The target, a bacterial transferase hexapeptide repeat protein: MEKTYYQAPTAAVLGDVELGDGVSVWFSSVVRGDENRIKIGNQTNIQENCTVHVEEGHPVLVGERVTVGHNTILHGCTIGDETMIGMGSIIMNGAEIGTHCFIGAGSLVTEGTVIPDGSLAFGRPAKVVRPVTEVEIRHIRESSRYYVETAQNHLIEKKS

The starting binder, a 64-residue minibinder: MYKDLTEKEKKEIRDMYGDPEYKAYLDEQEEFGKAMGDKEYENYIKFLKEVGQELLEEEEKEEQ

Co-folded model of the target and the binder:
Amino acid sequence: MEKTYYQAPTAAVLGDVELGDGVSVWFSSVVRGDENRIKIGNQTNIQENCTVHVEEGHPVLVGERVTVGHNTILHGCTIGDETMIGMGSIIMNGAEIGTHCFIGAGSLVTEGTVIPDGSLAFGRPAKVVRPVTEVEIRHIRESSRYYVETAQNHLIEKKS
Amino acid sequence: MYKDLTEKEKKEIRDMYGDPEYKAYLDEQEEFGKAMGDKEYENYIKFLKEVGQELLEEEEKEEQ
């Protein structure tokens, strides 16, 4: 079954990369699975100017309906379903971010850090501050839905 | 926009906005949205701040 995903004209997706259905990779982002594999789950969006890279011993595994905000670096990390990675964040090798997490914009999640499911975390270095709220989870889901729809509009325009 | 807030969501926003650390966090988040031109995120943050301020002011009036 052929998967449907959107890759913007200026995005580069190279190497061992699996993109799920409804995934979008936006302008000027680089997803490079050259030293290990990258898997990005259904309906996840990789916004503009992101770098997703791996190294030996550190694949990148991103769940479903995740938002990876503008200008974010994901390097050798694992991110659970329905999580928001705020714009301008850096997520380092071996970091494990759970499901239903909200990582505030501009955060640095250092090597090997574990952010448990349902956490709001932010800062440089990122620290867990409290459990996420229903309002925050609602925003995460709305963000995923918005990018799925927006990407579909770009796919329609390309075919015409 | 989040027009149809439940009473639980209102309570969450009020409780969060009453925390000085969270207020500072929201200010920083708004600046990131502005810097990166993310109007959807910027508006979301402004909405939380506006609702949070209104609910705190209502609570203060009721306590007097």
């Amino acid at each position: 079954m052929e998967k449907t995903y959107y890759q913007a004209p200026t995005a580069a997706v190279l190497g061992d990369v699996e993109l799920g259905d409804g995934v979008s990779v936006w302008f000027s982002s680089v997803v490079r699975g050259d030293e290990n594999r990258i898997k990005i789950g259904n309906q996840t969006n990789i916004q503009e100017n992101c770098t997703v890279h791996v190294e030996e011993g550190h694949p990148v595994l991103v769940g479903e309906r995740v938002t990876v905000g503008h200008n974010t670096i994901l390097h050798g990390c694992t991110i659970g379903d329905e999580t928001m990675i705020g714009m301008g964040s850096i997520i380092m090798n071996g970091a494990e971010i759970g499901t239903h997490c909200f990582i505030g914009a501009g955060s640095l999640v250092t090597e090997g850090t574990v952010i448990p499911d349902g956490s709001l975390a932010f800062g440089r270095p990122a620290k867990v501050v409290r459990p996420v709220t229903e309002v925050e989870i609602r925003h995460i889901r709305e963000s995923s839905r918005y990018y799925v729809e927006t990407a579909q509009n770009h796919l329609i325009e390309k075919k015409s | 926009m989040y027009k149809d807030l439940t009473e639980k969501e209102k309570k969450e926003i009020r409780d969060m906005y009453g925390d000085p650390e969270y207020k500072a966090y929201l200010d920083e988040q708004e600046e990131f949205g502005k810097a990166m031109g993310d109007k959807e995120y910027e508006n979301y943050i402004k909405f939380l701040k506006e609702v949070g301020q209104e609910l705190l002011e209502e609570e203060e009036k009721e306590e007097q």

The site spans the target's loops around His70, Met87 and Ala105, strands carrying Phe122 and Arg130, and a helix running through Glu134 and His139. The binder meets it with three helices and begins as the current lead. Every structure and outcome here is computed, not measured.

Q: What does Glu40Lys/Tyr44Asp do?

A: Predicted binding is much weaker. In the binder's third helix, Glu40 grazes target His139 and Tyr44 packs against it. The variant cannot be placed reliably, so its contacts are unknown, but trading a ring for a short, charged side chain may sacrifice that packing.

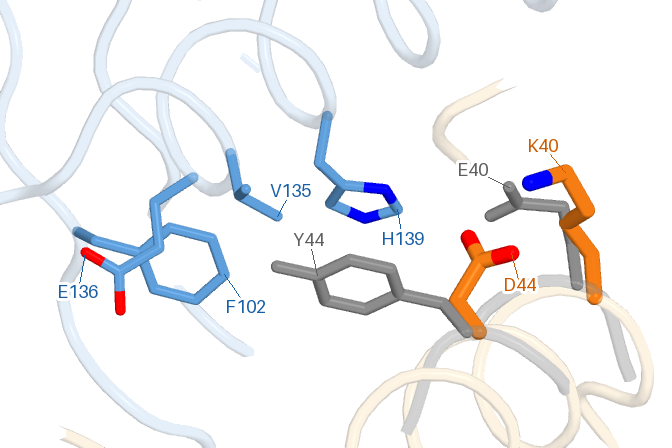
Glu40Lys/Tyr44Asp overlaid on the earlier pose near Val135 and His139, with old side chains gray, new ones orange and target residues blue. Only one of the repeated predictions is pictured each time, with dashes for its possible hydrogen bonds; the text counts only contacts that most of the models share.

Q: How does Asp4Glu/Glu9Gln/Glu12Gln fare?

A: It is a poorer predicted binder, with an uncertain pose. Binder Asp4, in a loop, brushes target Arg138. In the first helix, Glu9 forms a salt bridge with that arginine, and Glu12 hydrogen-bonds to the target backbone at Glu134 and Val135. Neutral glutamine cannot keep the bridge, one possible cost.

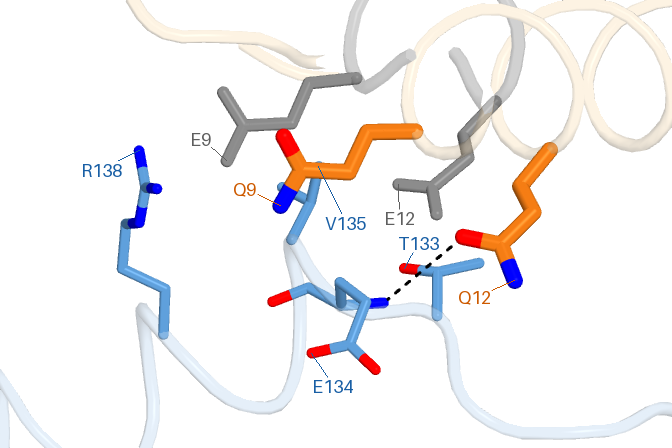
Glu9Gln and Glu12Gln beside target Glu134, Val135 and Arg138.

Q: What about Tyr22Ile/Phe32Arg, in the second helix?

A: This is computed to be highly unfavorable, and no dependable pose emerges. Binder Tyr22 rests on target Arg130, while Phe32 covers target Met87, Ala105 and Gly106. That largely nonpolar patch probably suits a ring better than a charge.

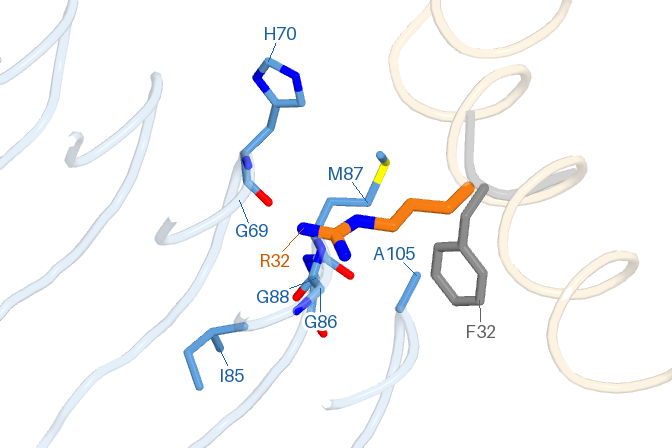
Phe32Arg overlaid on the earlier pose, near target His70, Met87 and Ala105.

Q: And Tyr2Arg/Phe32Arg?

A: The pair is expected to reduce affinity sharply, again leaving the placement unclear. Binder Tyr2, in the opening loop, only skims target His139, so suspicion falls more on Phe32Arg, shared with the previous round.

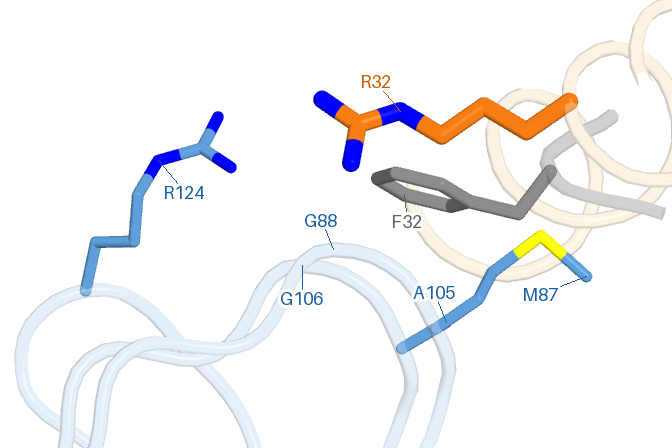
Phe32Arg with target Met87, Ala105, Gly106 and Arg124.

Q: Where does Glu12Leu/Tyr41His lead?

A: To far weaker predicted binding and an unresolved pose. Leucine removes a like charge beside target Glu134, but its side chain cannot make Glu12's backbone hydrogen bonds. In the third helix, histidine offers less surface than Tyr41 lays on target Met87. Either could matter.

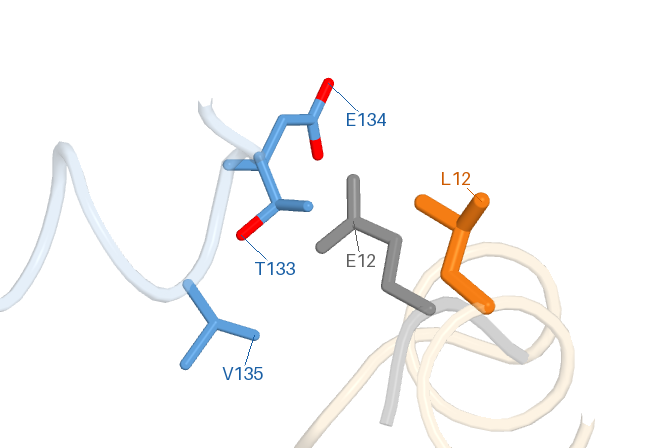
Glu12Leu overlaid on the earlier pose, beside target Thr133, Glu134 and Val135.

Q: What comes of Lys8Glu/Tyr22Leu/Phe32Lys?

A: A much poorer predicted binder, with no settled position. Lys8, in the first helix, pairs with target Glu134, which glutamate would repel. Lysine at 32 brings charge to the nonpolar patch, and Tyr22's contact with target Arg130 is at stake too. The effects cannot be separated.

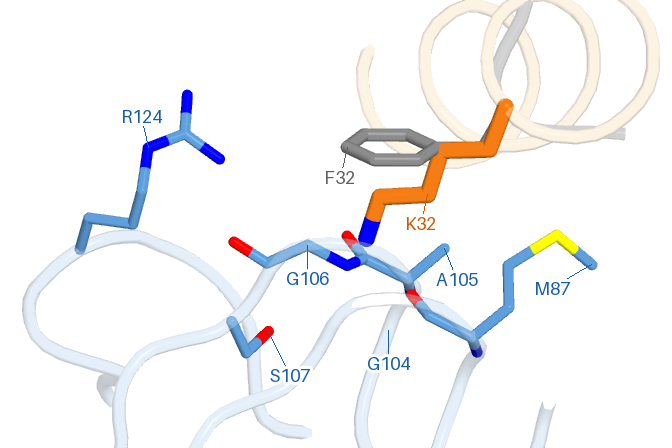
Phe32Lys overlaid on the earlier pose, near target Met87, Ala105 and Gly106.

Q: How about Phe32Arg/Tyr44Trp?

A: Predicted binding falls steeply, and the docking is unreliable. Tryptophan keeps a ring where Tyr44 meets target His139, but it cannot be judged alone, since every variant with a charge at binder position 32 has fared badly.

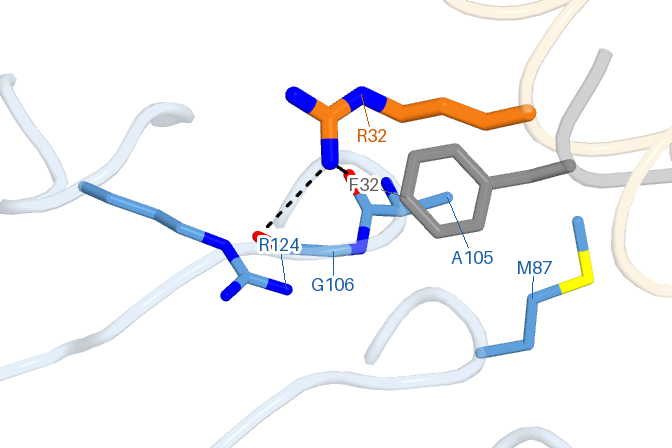
Phe32Arg beside target Met87, Ala105, Gly106 and Arg124.

Q: What happens with Asp38Glu/Tyr41Lys?

A: The combination is computed to be very unfavorable and yields no trustworthy pose. Binder Asp38, in a loop, hydrogen-bonds to target His70 and joins Tyr41 against target Met87. A longer acid may misalign that bond, and lysine lacks tyrosine's flat packing face.

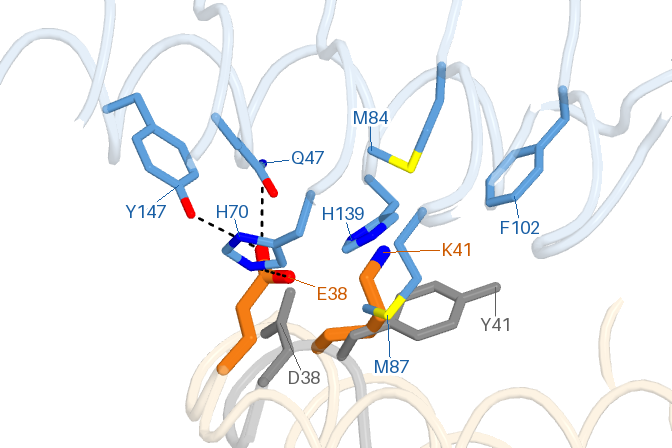
Asp38Glu/Tyr41Lys near target His70, Met87 and Phe102.

Q: What is the effect of Glu9Gln/Glu12Asp/Tyr25Glu?

A: It is expected to reduce affinity greatly, with the pose in doubt. Glutamine gives up the charge that pairs with target Arg138, and aspartate may not reach the backbone Glu12 binds. Tyr25, in the second helix, lies on target Gly104 and Phe122, probably poor company for an acid.

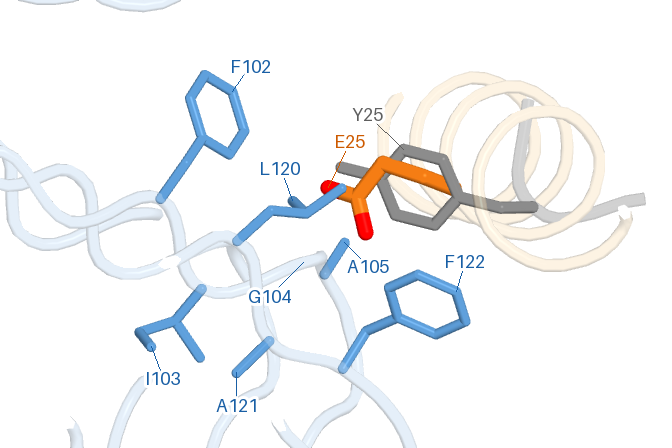
Tyr25Glu overlaid on the earlier pose, near target Phe102, Gly104 and Phe122.

Q: How does Lys8Arg/Tyr44Leu compare?

A: Predicted binding is far weaker, with no convincing arrangement. Arginine could still pair with target Glu134, and leucine remains hydrophobic, so the old contacts explain little. Losing the ring against target His139 is one possibility.

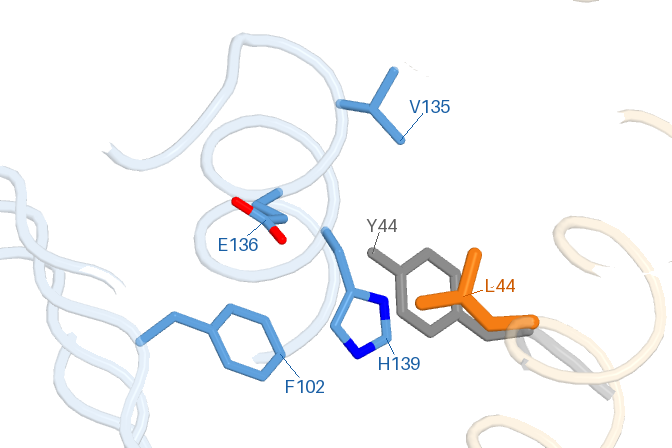
Tyr44Leu overlaid on the earlier pose, near target Val135 and His139.

Q: And Glu9Gln/Met36Phe/Tyr44Asp?

A: This is a far poorer predicted binder whose position is uncertain. Flexible Met36, in the second helix, fits against target His70, Asn71 and Met87, where a rigid ring might not. The other swaps forfeit the charge facing target Arg138 and the ring on target His139, so blame is unclear.

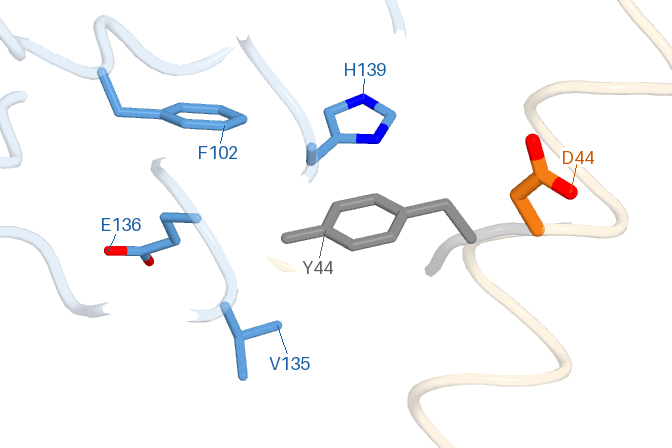
Tyr44Asp overlaid on the earlier pose, near target Phe102, Val135 and His139.

Q: What does Glu12Lys/Gln29Asn bring?

A: A large expected loss of affinity, and no firm pose. Lysine could attract target Glu134, but cannot accept backbone hydrogen bonds as Glu12 does. Gln29, in the second helix, bonds to the backbone of target Ala105, which asparagine may be too short to reach.

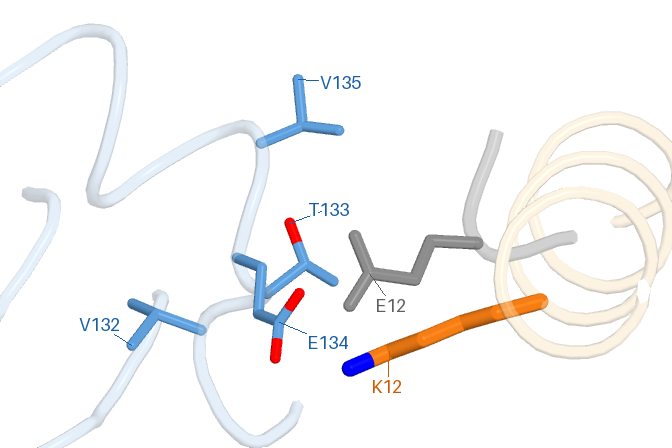
Glu12Lys overlaid on the earlier pose, beside target Thr133, Glu134 and Val135.

Q: How does Gly33Ala/Glu40Phe do?

A: Predicted binding is stronger, and this becomes the current lead. Where Glu40 only grazed target His139, Phe40 lies along the target helix against His139, Glu142, Ser143 and Tyr146, plausibly burying more surface. Ala33 touches target Met87 as lightly as glycine did, though it may steady the second helix.

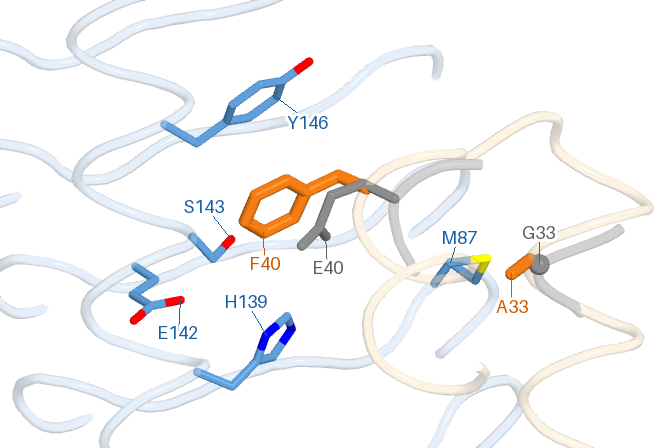
Gly33Ala/Glu40Phe with target Met87, His139, Glu142, Ser143 and Tyr146.

Q: What follows from Met36Arg/Phe40Glu?

A: The pair is computed to be strongly unfavorable, so the current lead stands. Arg36 keeps methionine's packing on target His70 and Met87, adding a salt bridge to target Glu48 and a hydrogen bond to target Asn71. But Glu40 merely brushes target His139 and Ser143. The new polar contacts apparently fail to repay the lost packing and the cost of shedding water.

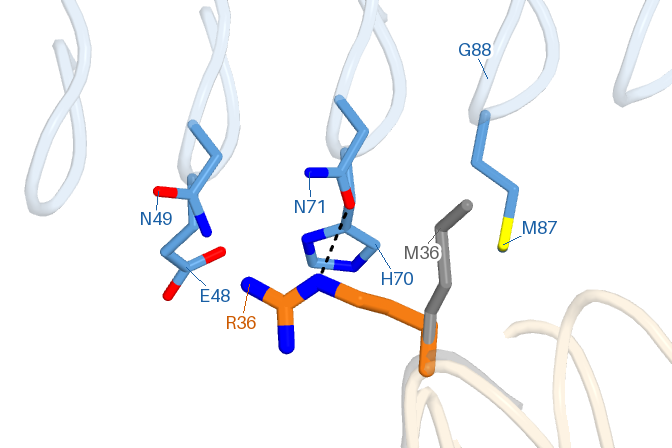
Met36Arg among target Glu48, His70, Asn71 and Met87.

Q: What about Tyr25Trp/Gln29Glu?

A: This is expected to enhance affinity, and both swaps carry forward. Trp25 gives up tyrosine's contact with target Gly104 but spreads across target Phe102, Leu120 and Phe122, a hydrophobic surface that seems to suit the larger ring. Glu29, as long as glutamine, keeps the bond to the target's Ala105 backbone.

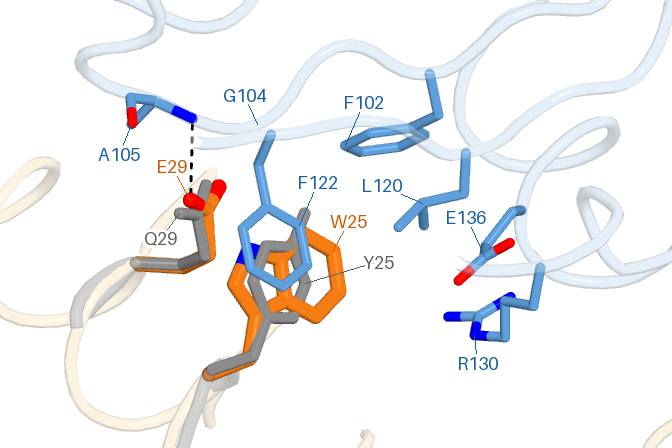
Tyr25Trp/Gln29Glu with target Phe102, Ala105, Leu120 and Phe122.

Q: How does Met16Thr/Tyr22Leu turn out?

A: It is a better predicted binder and becomes the current lead. In the first helix, Thr16 replaces methionine's packing on target Arg130 with a hydrogen bond. Tyr22, by now only skimming target Arg130 and Glu136, gives way to a leucine that packs against target Phe122. Leucine's poor showing earlier probably reflected its companions, Lys8Glu and Phe32Lys.

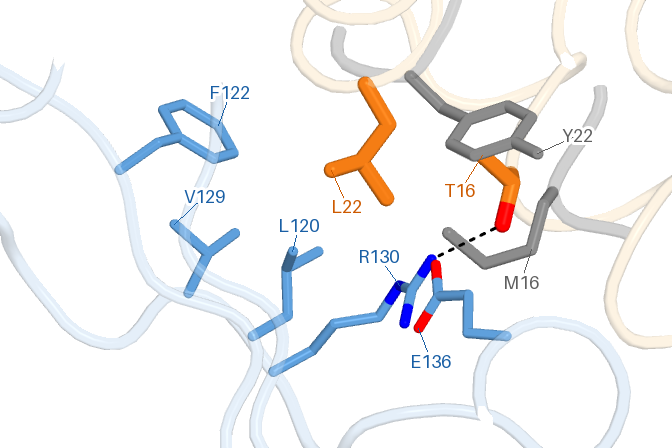
Met16Thr/Tyr22Leu near target Phe122, Val129 and Arg130.

Q: What does Glu28Arg/Phe40Arg/Tyr44Phe do?

A: It is computed to be favorable, and all three swaps are kept. Phe44 holds target His139 and adds target Val135, perhaps fitting better without the hydroxyl. Arg28, in the second helix, just reaches target Phe122, where glutamate had no steady contact. Arg40 retains only target Tyr146 from phenylalanine's patch.

Elsewhere, binder Leu22 gains target Val129, Glu9 shifts from target Val135 to Glu134, and Tyr2 loses some contact with target His139. These mixed changes do not clearly explain the gain.

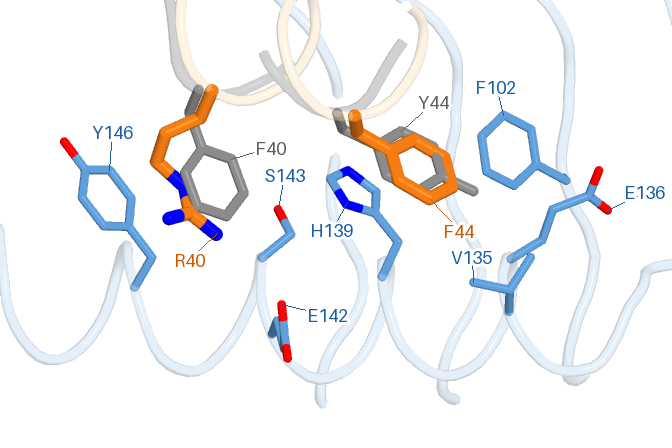
Phe40Arg and Tyr44Phe near target Val135, His139 and Tyr146.

That design is the best overall, with a confidently modelled interface and far stronger predicted binding than the start: MYKDLTEKEKKEIRDTYGDPELKAWLDREEEFAKAMGDKRYENFIKFLKEVGQELLEEEEKEEQ

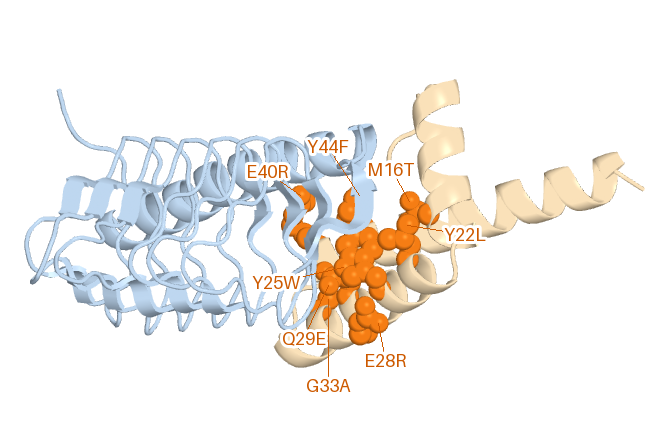
The final complex, with the target pale blue, the binder pale orange and side chains that differ from the start as orange spheres.

So what does this target want? The predictions favor broad nonpolar packing: binder Phe32, Met36 and Tyr41 around target Met87, Trp25 and Leu22 on the strands around target Phe122, and Phe44 against target Val135 and His139. At binder position 40, phenylalanine or arginine reaching target Tyr146 features in the better designs.

They also favor well-matched polar partners: binder Lys8 for target Glu134, Glu9 for Arg138, Thr16 for Arg130 and Asp38 for His70, with glutamate at 12 and glutamate or glutamine at 29 to reach the target backbone.

The clearest thing they disfavor is a positive charge at binder position 32. Acids at 25 or 44, and any replacement at 9, 12 or 41, also appear only in poorer predicted binders. Because the swaps always come in groups, each of these preferences remains an inference.